# Side-chain requirements of a minibinder against a UPF0145 protein

A tyrosine on an exposed strand marks the middle of the site considered here, on the UPF0145 protein SYNPCC7002_A1337 from Picosynechococcus sp. The site also takes in a helix rich in charged residues and a nonpolar patch on neighbouring strands.

Target sequence: MILSTTNTIEGATITSYQGVVTAEVVYGTNALRDFFAGIRDMIGGRTASYERIFEKGHQEALRELESNAQKRGADAVIGISMDTGTINVDDKGVLLLITATGTAVKLG

The starting design is a 63-residue minibinder: SFSREQLVSLYELSKELAKIEDPKEAEEKVREFEEKFPGYRVKYEKLEIDGKPIVMLVVTRDQ

Predicted structure:
């Protein structure tokens, strides 16, 4: 399946809009407090392991977005946007949330 | 988006899953979350960063 941030697909015509698809990935362990301390240390150069965790989360969000689009009979997902943020859970800890959104379409 | 109660429960679930070694026990905890919040399905993967466990939750809404 084609996944794109653009509103068009080269060499294809959109024949039908199948609706909005979303996917969410959540990280929320005690390791995230150390993880966020390590992110501050990214200015100091200790970044590769944390970058892999972010990349893994983005990849899984896209994979799930594709799965949701496939269930709707789509050929592609266009207009994909990815957002990453943190949410404090009272005084318990922090969640890292990765959200992917897009429009499922059929191609001619 | 998630409610505040759902966010607290996702945080607690990730924390519990990080400590559980038995896959059957882990799946029971996931089912407890899904029973508490009908319409949500959760998959998880245990990851490691700098020798420390971290749990990734992939959350799907049943519509």
């Amino acid at each position: 399946m084609i996944l794109s941030t653009t509103n068009t697909i080269e060499g294809a015509t959109i024949t039908s809009y199948q609706g909005v698809v979303t996917a969410e990935v959540v990280y929320g362990t005690n390791a995230l407090r150390d993880f966020f301390a390590g992110i501050r240390d990214m200015i100091g150069g200790r970044t590769a392991s944390y970058e892999r965790i972010f990349e893994k989360g983005h990849q899984e969000a896209l994979r799930e977005l594709e799965s949701n689009a496939q269930k709707r009979g789509a050929d592609a997902v266009i207009g994909i946007s990815m957002d990453t943020g943190t949410i404090n859970v009272d005084d318990k800890g922090v969640l890292l949330l990765i959200t992917a959104t897009g429009t499922a379409v059929k191609l001619g | 988006s998630f409610s505040r109660e759902q966010l607290v429960s996702l945080y607690e679930l990730s924390k519990e899953l990080a400590k559980i070694e038995d896959p059957k026990e882990a799946e029971e905890k996931v089912r407890e979350f899904e029973e508490k919040f009908p319409g949500y399905r959760v998959k998880y993967e245990k990851l490691e960063i700098d020798g420390k466990p971290i749990v990734m939750l992939v959350v799907t809404r049943d519509q």

Its second strand pairs with the target's backbone at E24 and V26, beside that tyrosine, Y27. Its first strand faces the charged helix, and its first helix covers target I87, V89 and L95. All structures and binding effects below are inferred by computation, not observed. Each round applies swaps to the incumbent, the best design so far, and swap names always refer to binder positions.

## 1. F2Y/I54Y

Under F2Y/I54Y, the predicted interface becomes neither clearly stronger nor weaker, and the starting design stays. In the binder's opening loop, Y2 adds a hydrogen bond to its contact with target E24. On the second strand, Y54 keeps target I53 but trades Y27 for A31, while binder L47 and I49 lose some packing. Gains and losses may cancel.

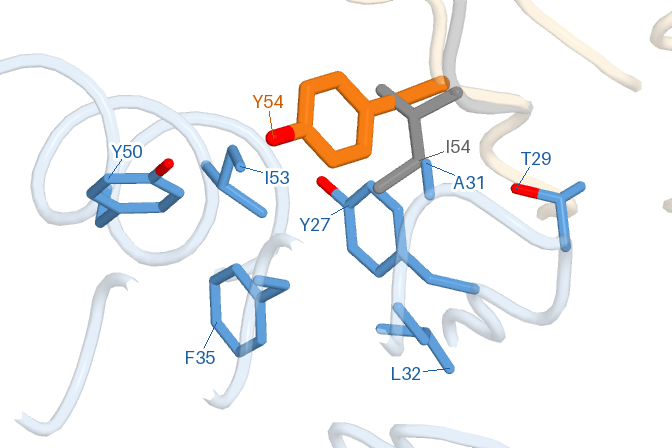
I54Y, with the old side chain in gray, the new one in orange and target residues, including Y27, A31 and I53, in blue. Dashes in these pictures mark polar contacts in a single prediction; some don't hold up in repeat predictions, and the text doesn't count them.

## 2. S1D/V58K

The computed effect of S1D/V58K on binding is unfavorable. Binder D1 makes no lasting contact. On the second strand, V58 rests against target E64, whereas lysine turns to form a salt bridge with E60. Binder I54 also loses target Y27, so the new charge pair may not repay the lost packing.

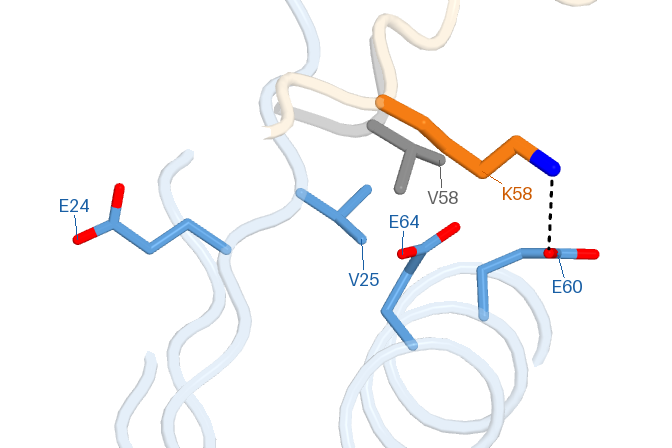
V58K beside target E24, V25, E60 and E64.

## 3. Y11W/M56I

The sequence containing Y11W/M56I is predicted to bind more loosely. On the first helix, Y11 lies against target G28, V89, K92, G93 and L95 and hydrogen-bonds to N30 and the K92 backbone. Tryptophan here retains only packing against K92. On the second strand, M56 spans target V25, Y27, K56 and E60, but the shorter, branched isoleucine reaches only Y27. Either retreat could be responsible.

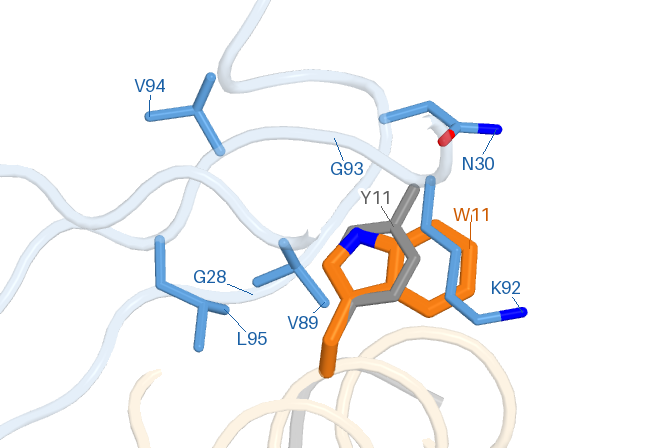
Y11W among target G28, N30, V89, K92 and L95.

## 4. S1K/I54Q

With S1K/I54Q, the modelled interface weakens. Binder K1 finds no stable partner. Q54 hydrogen-bonds to the backbone of target N30 but gives up isoleucine's contacts with Y27 and I53, and binder L47 and I49 lose packing too. An amide probably suits this nonpolar surface poorly.

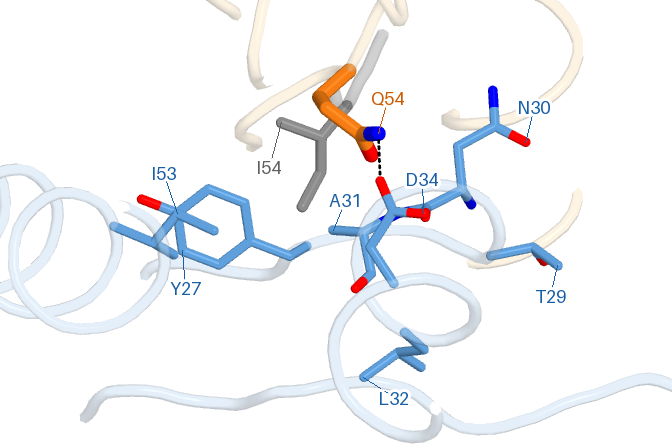
I54Q near target Y27, N30 and I53.

## 5. V8W/V58H

For V8W/V58H, the predicted effect on binding is adverse. In the incumbent, V8 on the first helix touches target V89, and V58 touches target E64. The variant cannot be placed reliably on the target, so crowding by the larger rings is only a conjecture.

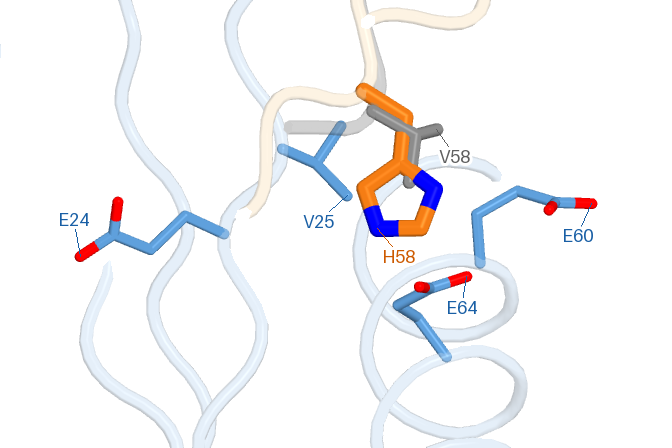
V58H, with the variant laid onto the earlier design's pose, near target E60 and E64.

## 6. Y11Q/V59E

A design carrying Y11Q/V59E is expected to hold the target less tightly. Binder Q11 touches target L95 and hydrogen-bonds to the T29 backbone, but most of the ring's packing disappears, as does the salt bridge from binder E12 to target K92. At second-strand position 59, the backbone hydrogen bond shifts from target E24 to V26. Losing the aromatic surface is a plausible cost, as is placing an acid near E24.

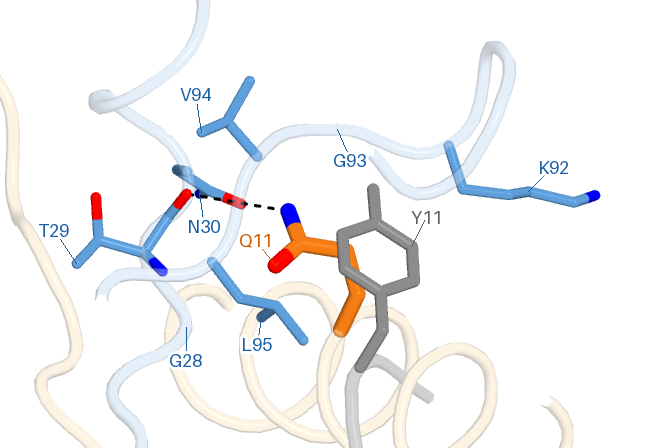
Y11Q with target T29, N30, K92 and L95.

## 7. F2G/R4Y

Under F2G/R4Y, the computed interface becomes weaker. Glycine removes the ring that leans on target E24 and probably loosens the binder's opening loop. On the first helix, Y4 offers target D90 a hydrogen bond in place of arginine's salt bridge. Both changes may contribute.

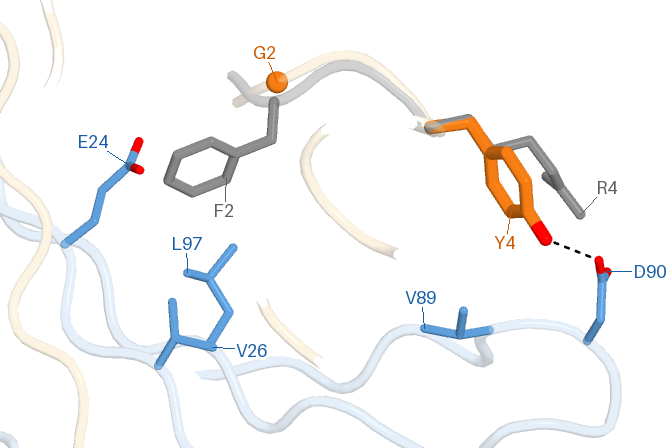
R4Y and F2G with target E24, V26, V89, D90 and L97.

## 8. L7F/L47F

The predicted effect of L7F/L47F on binding is roughly null, and neither swap is kept. On the first helix, F7 retains target I87 and L95 and adds L97. On the first strand, F47 retains target K56 and exchanges I53 for Y27. The rings appear to fit without offering a net advantage over leucine.

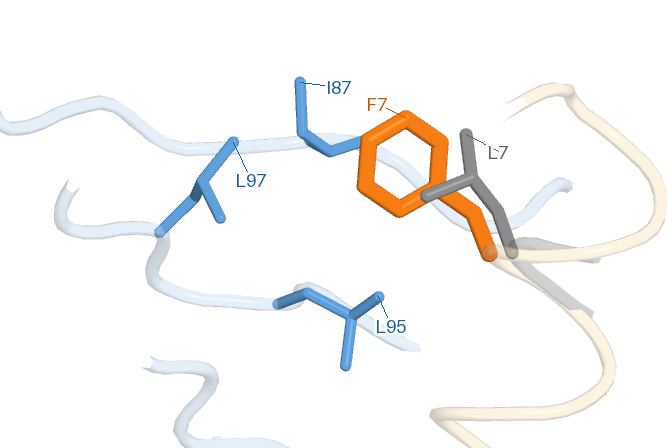
L7F against target I87, L95 and L97.

## 9. Y11W/L57M

The sequence containing Y11W/L57M is predicted to bind more tightly and becomes the incumbent. W11 lacks tyrosine's hydrogen bonds, but its broad ring now covers target T29, V89, K92, G93 and L95. On the second strand, M57 preserves leucine's backbone pairing and packing with target V26. The gain comes although binder L7 loses target L95 and binder E12 loses its bridge to K92.

Round 3 includes the same tryptophan, so its partner swap matters: M56I may be harmful, L57M helpful, or both.

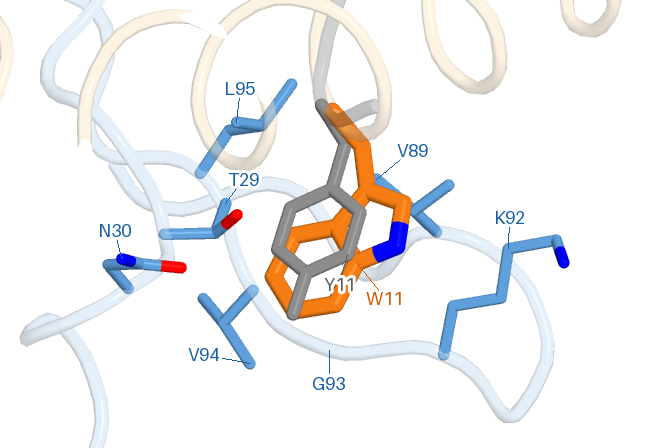
Y11W among target T29, V89, K92, G93 and L95.

## 10. L10E/I49L

With L10E/I49L, the modelled interface is weaker than the new incumbent's. First-helix position 10 only grazes the target before and after, but glutamate brings a charge near the target's nonpolar V26 and L95, which may be costly. On the first strand, L49 keeps target Y50 and trades I53 for S49.

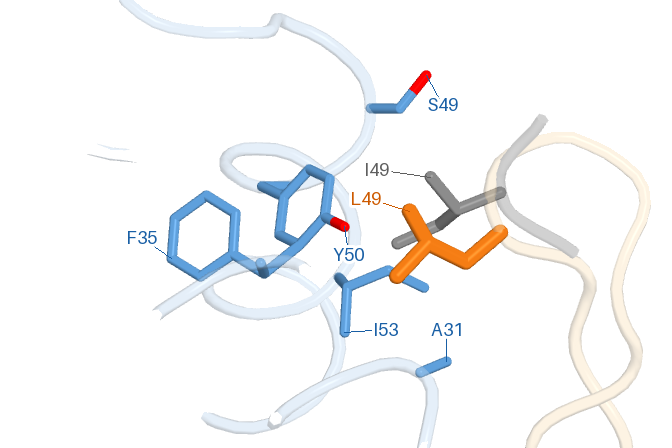
I49L beside target S49, Y50 and I53.

## 11. S14Q/P53N

The computed effect of S14Q/P53N on binding is unfavorable. First-helix position 14 moves its contact from target G28 to T29 and N30, and N53 on the second strand gains a backbone hydrogen bond to N30. Meanwhile, binder L47, I49 and I54 lose target I53, Y50 and F35, respectively. Proline may help hold this stretch in shape for packing.

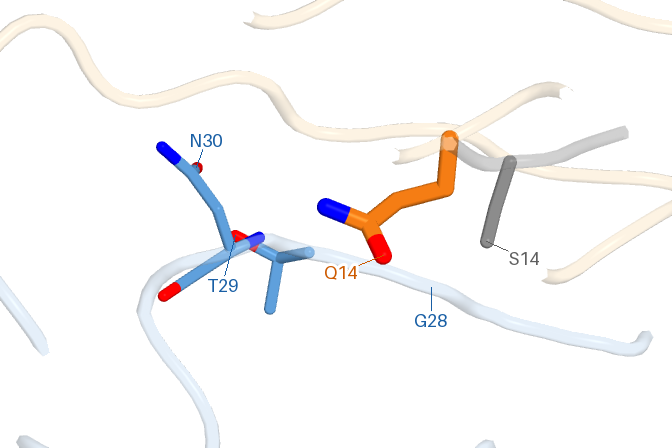
S14Q beside target G28, T29 and N30.

## 12. M56W/Q63F

A design carrying M56W/Q63F is expected to bind far more loosely. No dependable arrangement of the complex emerges, so new contacts cannot explain the result. Binder Q63, at the chain's end, only brushes target R72, whereas M56 fits between the target's strand and helix. A bulky tryptophan in that space is the likelier cause.

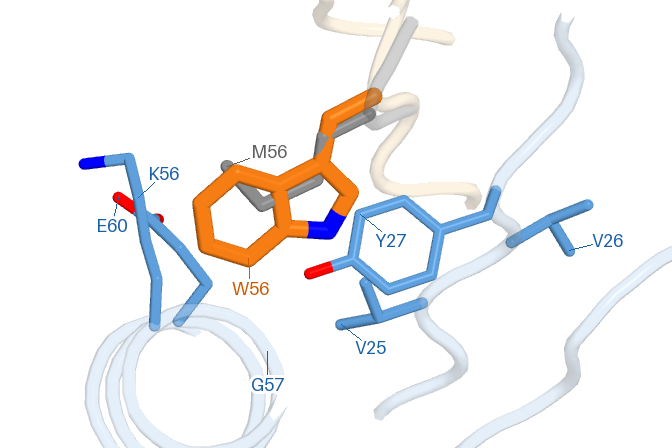
M56W with target V25, Y27, K56 and E60.

## 13. S14R/K15G

Under S14R/K15G, the predicted interface weakens. Binder R14 keeps target G28 and adds a hydrogen bond to N30, while G15 loses only a marginal contact. These changes do not explain the decline. Glycine may destabilize the first helix, and binder R41 now approaches the like-charged target K71.

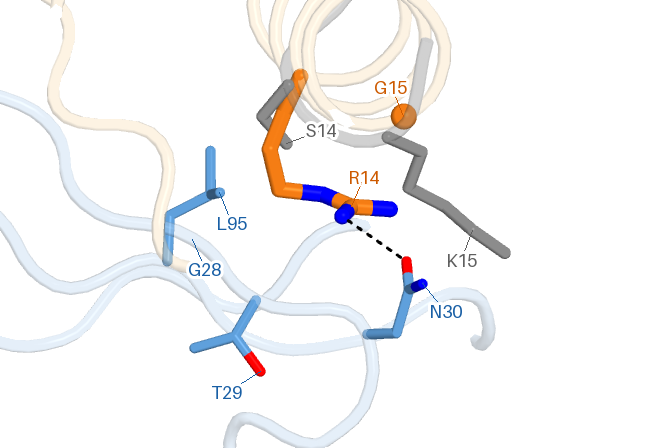
S14R and K15G near target G28, T29 and N30.

## 14. E12D/K52N

For E12D/K52N, the predicted effect on binding is favorable, and both swaps are carried forward. On the first helix, E12 scarcely meets target K92, but the shorter aspartate forms a salt bridge with it. On the second strand, N52 gives up lysine's bridge to target D34, and nearby I54 trades target F35 for I53. A charge pair beside binder W11 may be worth more than the one surrendered, although neither swap is tested alone.

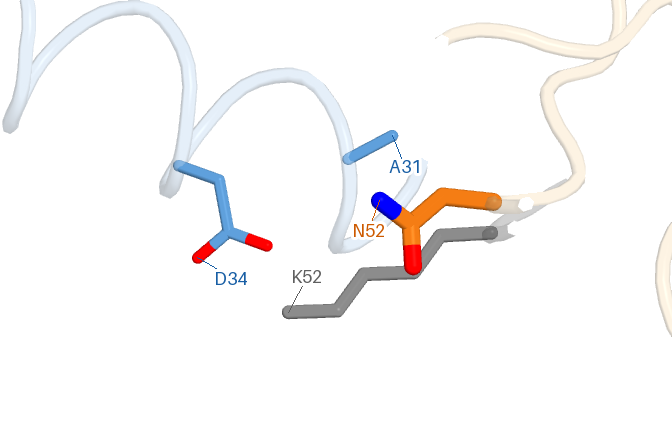
K52N near target A31 and D34.

## 15. K43R/V59P

The sequence containing K43R/V59P is predicted to bind more tightly and replaces the incumbent. On the first strand, lysine pairs with target E64 alone, while arginine's wider charged group bridges E60 and E64. Binder P59, which has no amide hydrogen, loses the backbone bond to target E24 and instead rests against V26. Better charge pairing, new packing or both could account for the gain.

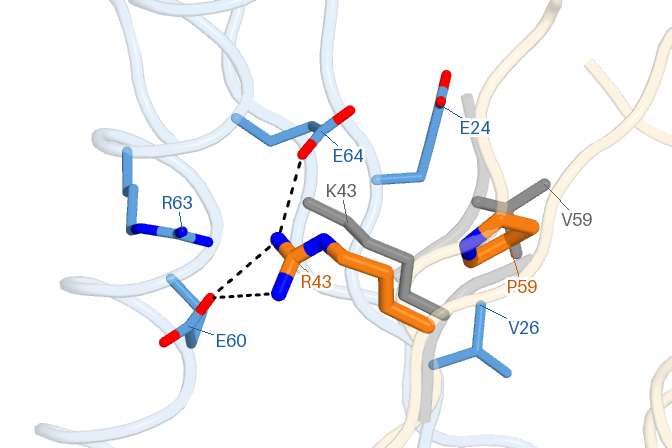
K43R and V59P with target E24, V26, E60 and E64.

## 16. F2R/I54Q

With F2R/I54Q, the modelled interface becomes much weaker. Binder R2 replaces ring packing against target E24 with a salt bridge. Q54 replaces packing against target Y27 and T29 with a hydrogen bond to T29. As in round 4, polar bonds seem a poor substitute for nonpolar contact here.

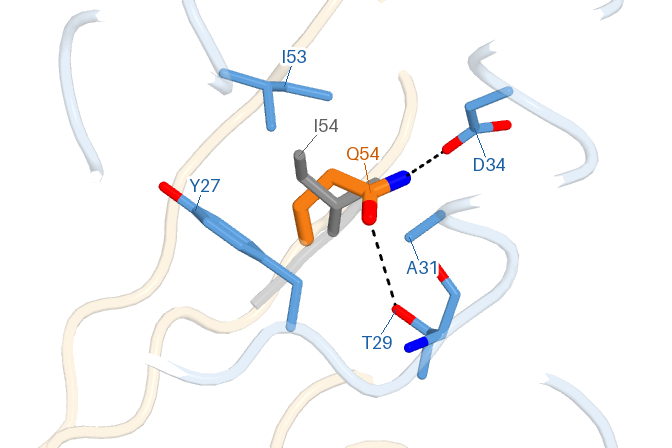
I54Q near target Y27, T29 and I53.

## 17. K15Y/M57V

The computed effect of K15Y/M57V on binding is adverse. Binder Y15 stays at the fringe of the interface. V57 keeps the backbone bond to target V26 but no longer packs against it, and binder P59 loses V26 as well. Valine probably lacks the reach that leucine and methionine share.

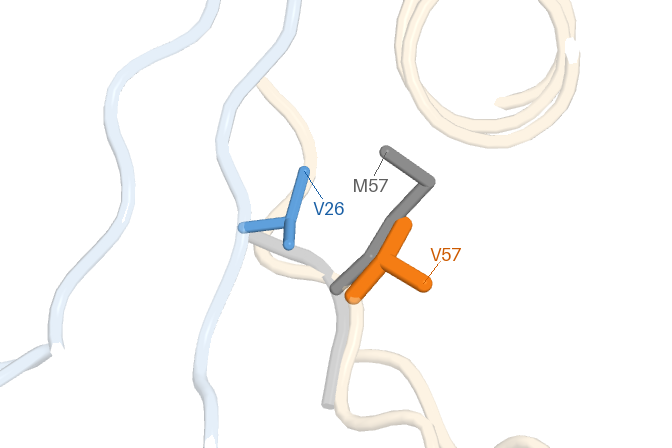
M57V beside target V26.

## 18. E48D/P53A

A design carrying E48D/P53A is expected to bind far less tightly. First-strand position 48 loses only a faint contact with target I53. Binder A53 gains backbone hydrogen bonds to target T29 and N30, but W11 loses target G28, T29 and V94. As in round 11, replacing a proline with no steady contact of its own accompanies lost packing elsewhere, suggesting a structural role.

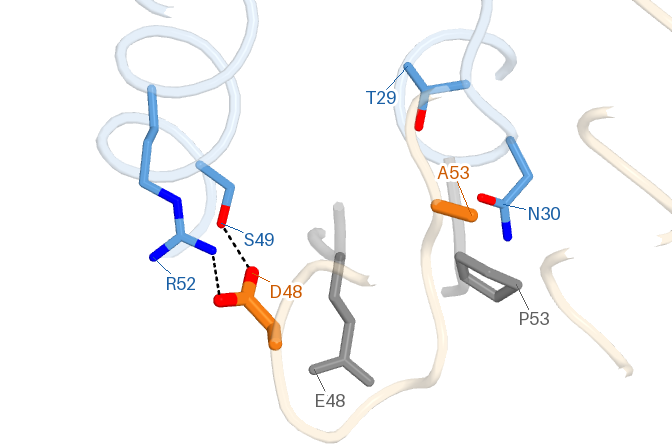
P53A and E48D with target T29, N30, S49 and R52.

## 19. M56K/P59V

Under M56K/P59V, the predicted interface weakens greatly. The new lysine still touches target V25 and Y27 and forms a salt bridge with E60. However, methionine's contact with the target's own K56 is gone, as is the bridge from binder E45 to that residue. The added positive charge may disturb this cluster. Binder V59 regains the backbone bond to target E24 but forfeits proline's packing against V26.

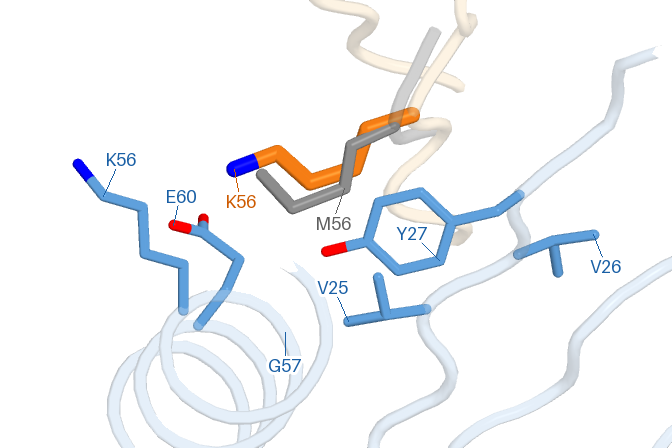
M56K among target V25, Y27, K56 and E60.

## The resulting design and the target's preferences

The best design is the incumbent from round 15, which carries Y11W/E12D/K43R/K52N/L57M/V59P and is predicted to bind far better than the start.

Final sequence: SFSREQLVSLWDLSKELAKIEDPKEAEEKVREFEEKFPGYRVRYEKLEIDGNPIVMMVPTRDQ

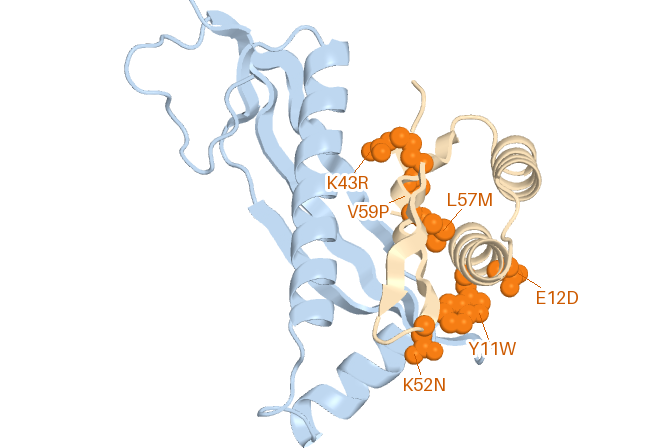
The whole final complex, with the target in pale blue, the binder in pale orange and side chains that differ from the start as orange spheres.

Because the swaps come in pairs, preferences at single positions remain inferences. On the binder's first helix, the predictions favor a large aromatic residue at 11, lying across target V89 and K92 to L95, with nonpolar support from positions 7 and 8. Binder R4 and D12 border this patch, pairing with target D90 and K92.

On the second strand, they favor backbone pairing with target V26 surrounded by nonpolar side chains: isoleucine at 54 and a flexible, uncharged methionine at 56 against target Y27, and methionine at 57 and proline at 59 against V26. On the first strand, the favored design matches the target helix, with binder R43 facing E60 and E64, binder E45 facing K56, and binder L47 and I49 covering I53.

The predictions disfavor designs with glutamine at binder position 11 or 54, a branched, bulky or charged residue at 56, or a short one at 57, as well as those that replace P53 or V58 or remove the ring at position 2. Against this target, a new hydrogen bond or salt bridge seldom improves predicted binding when it comes at the expense of packing.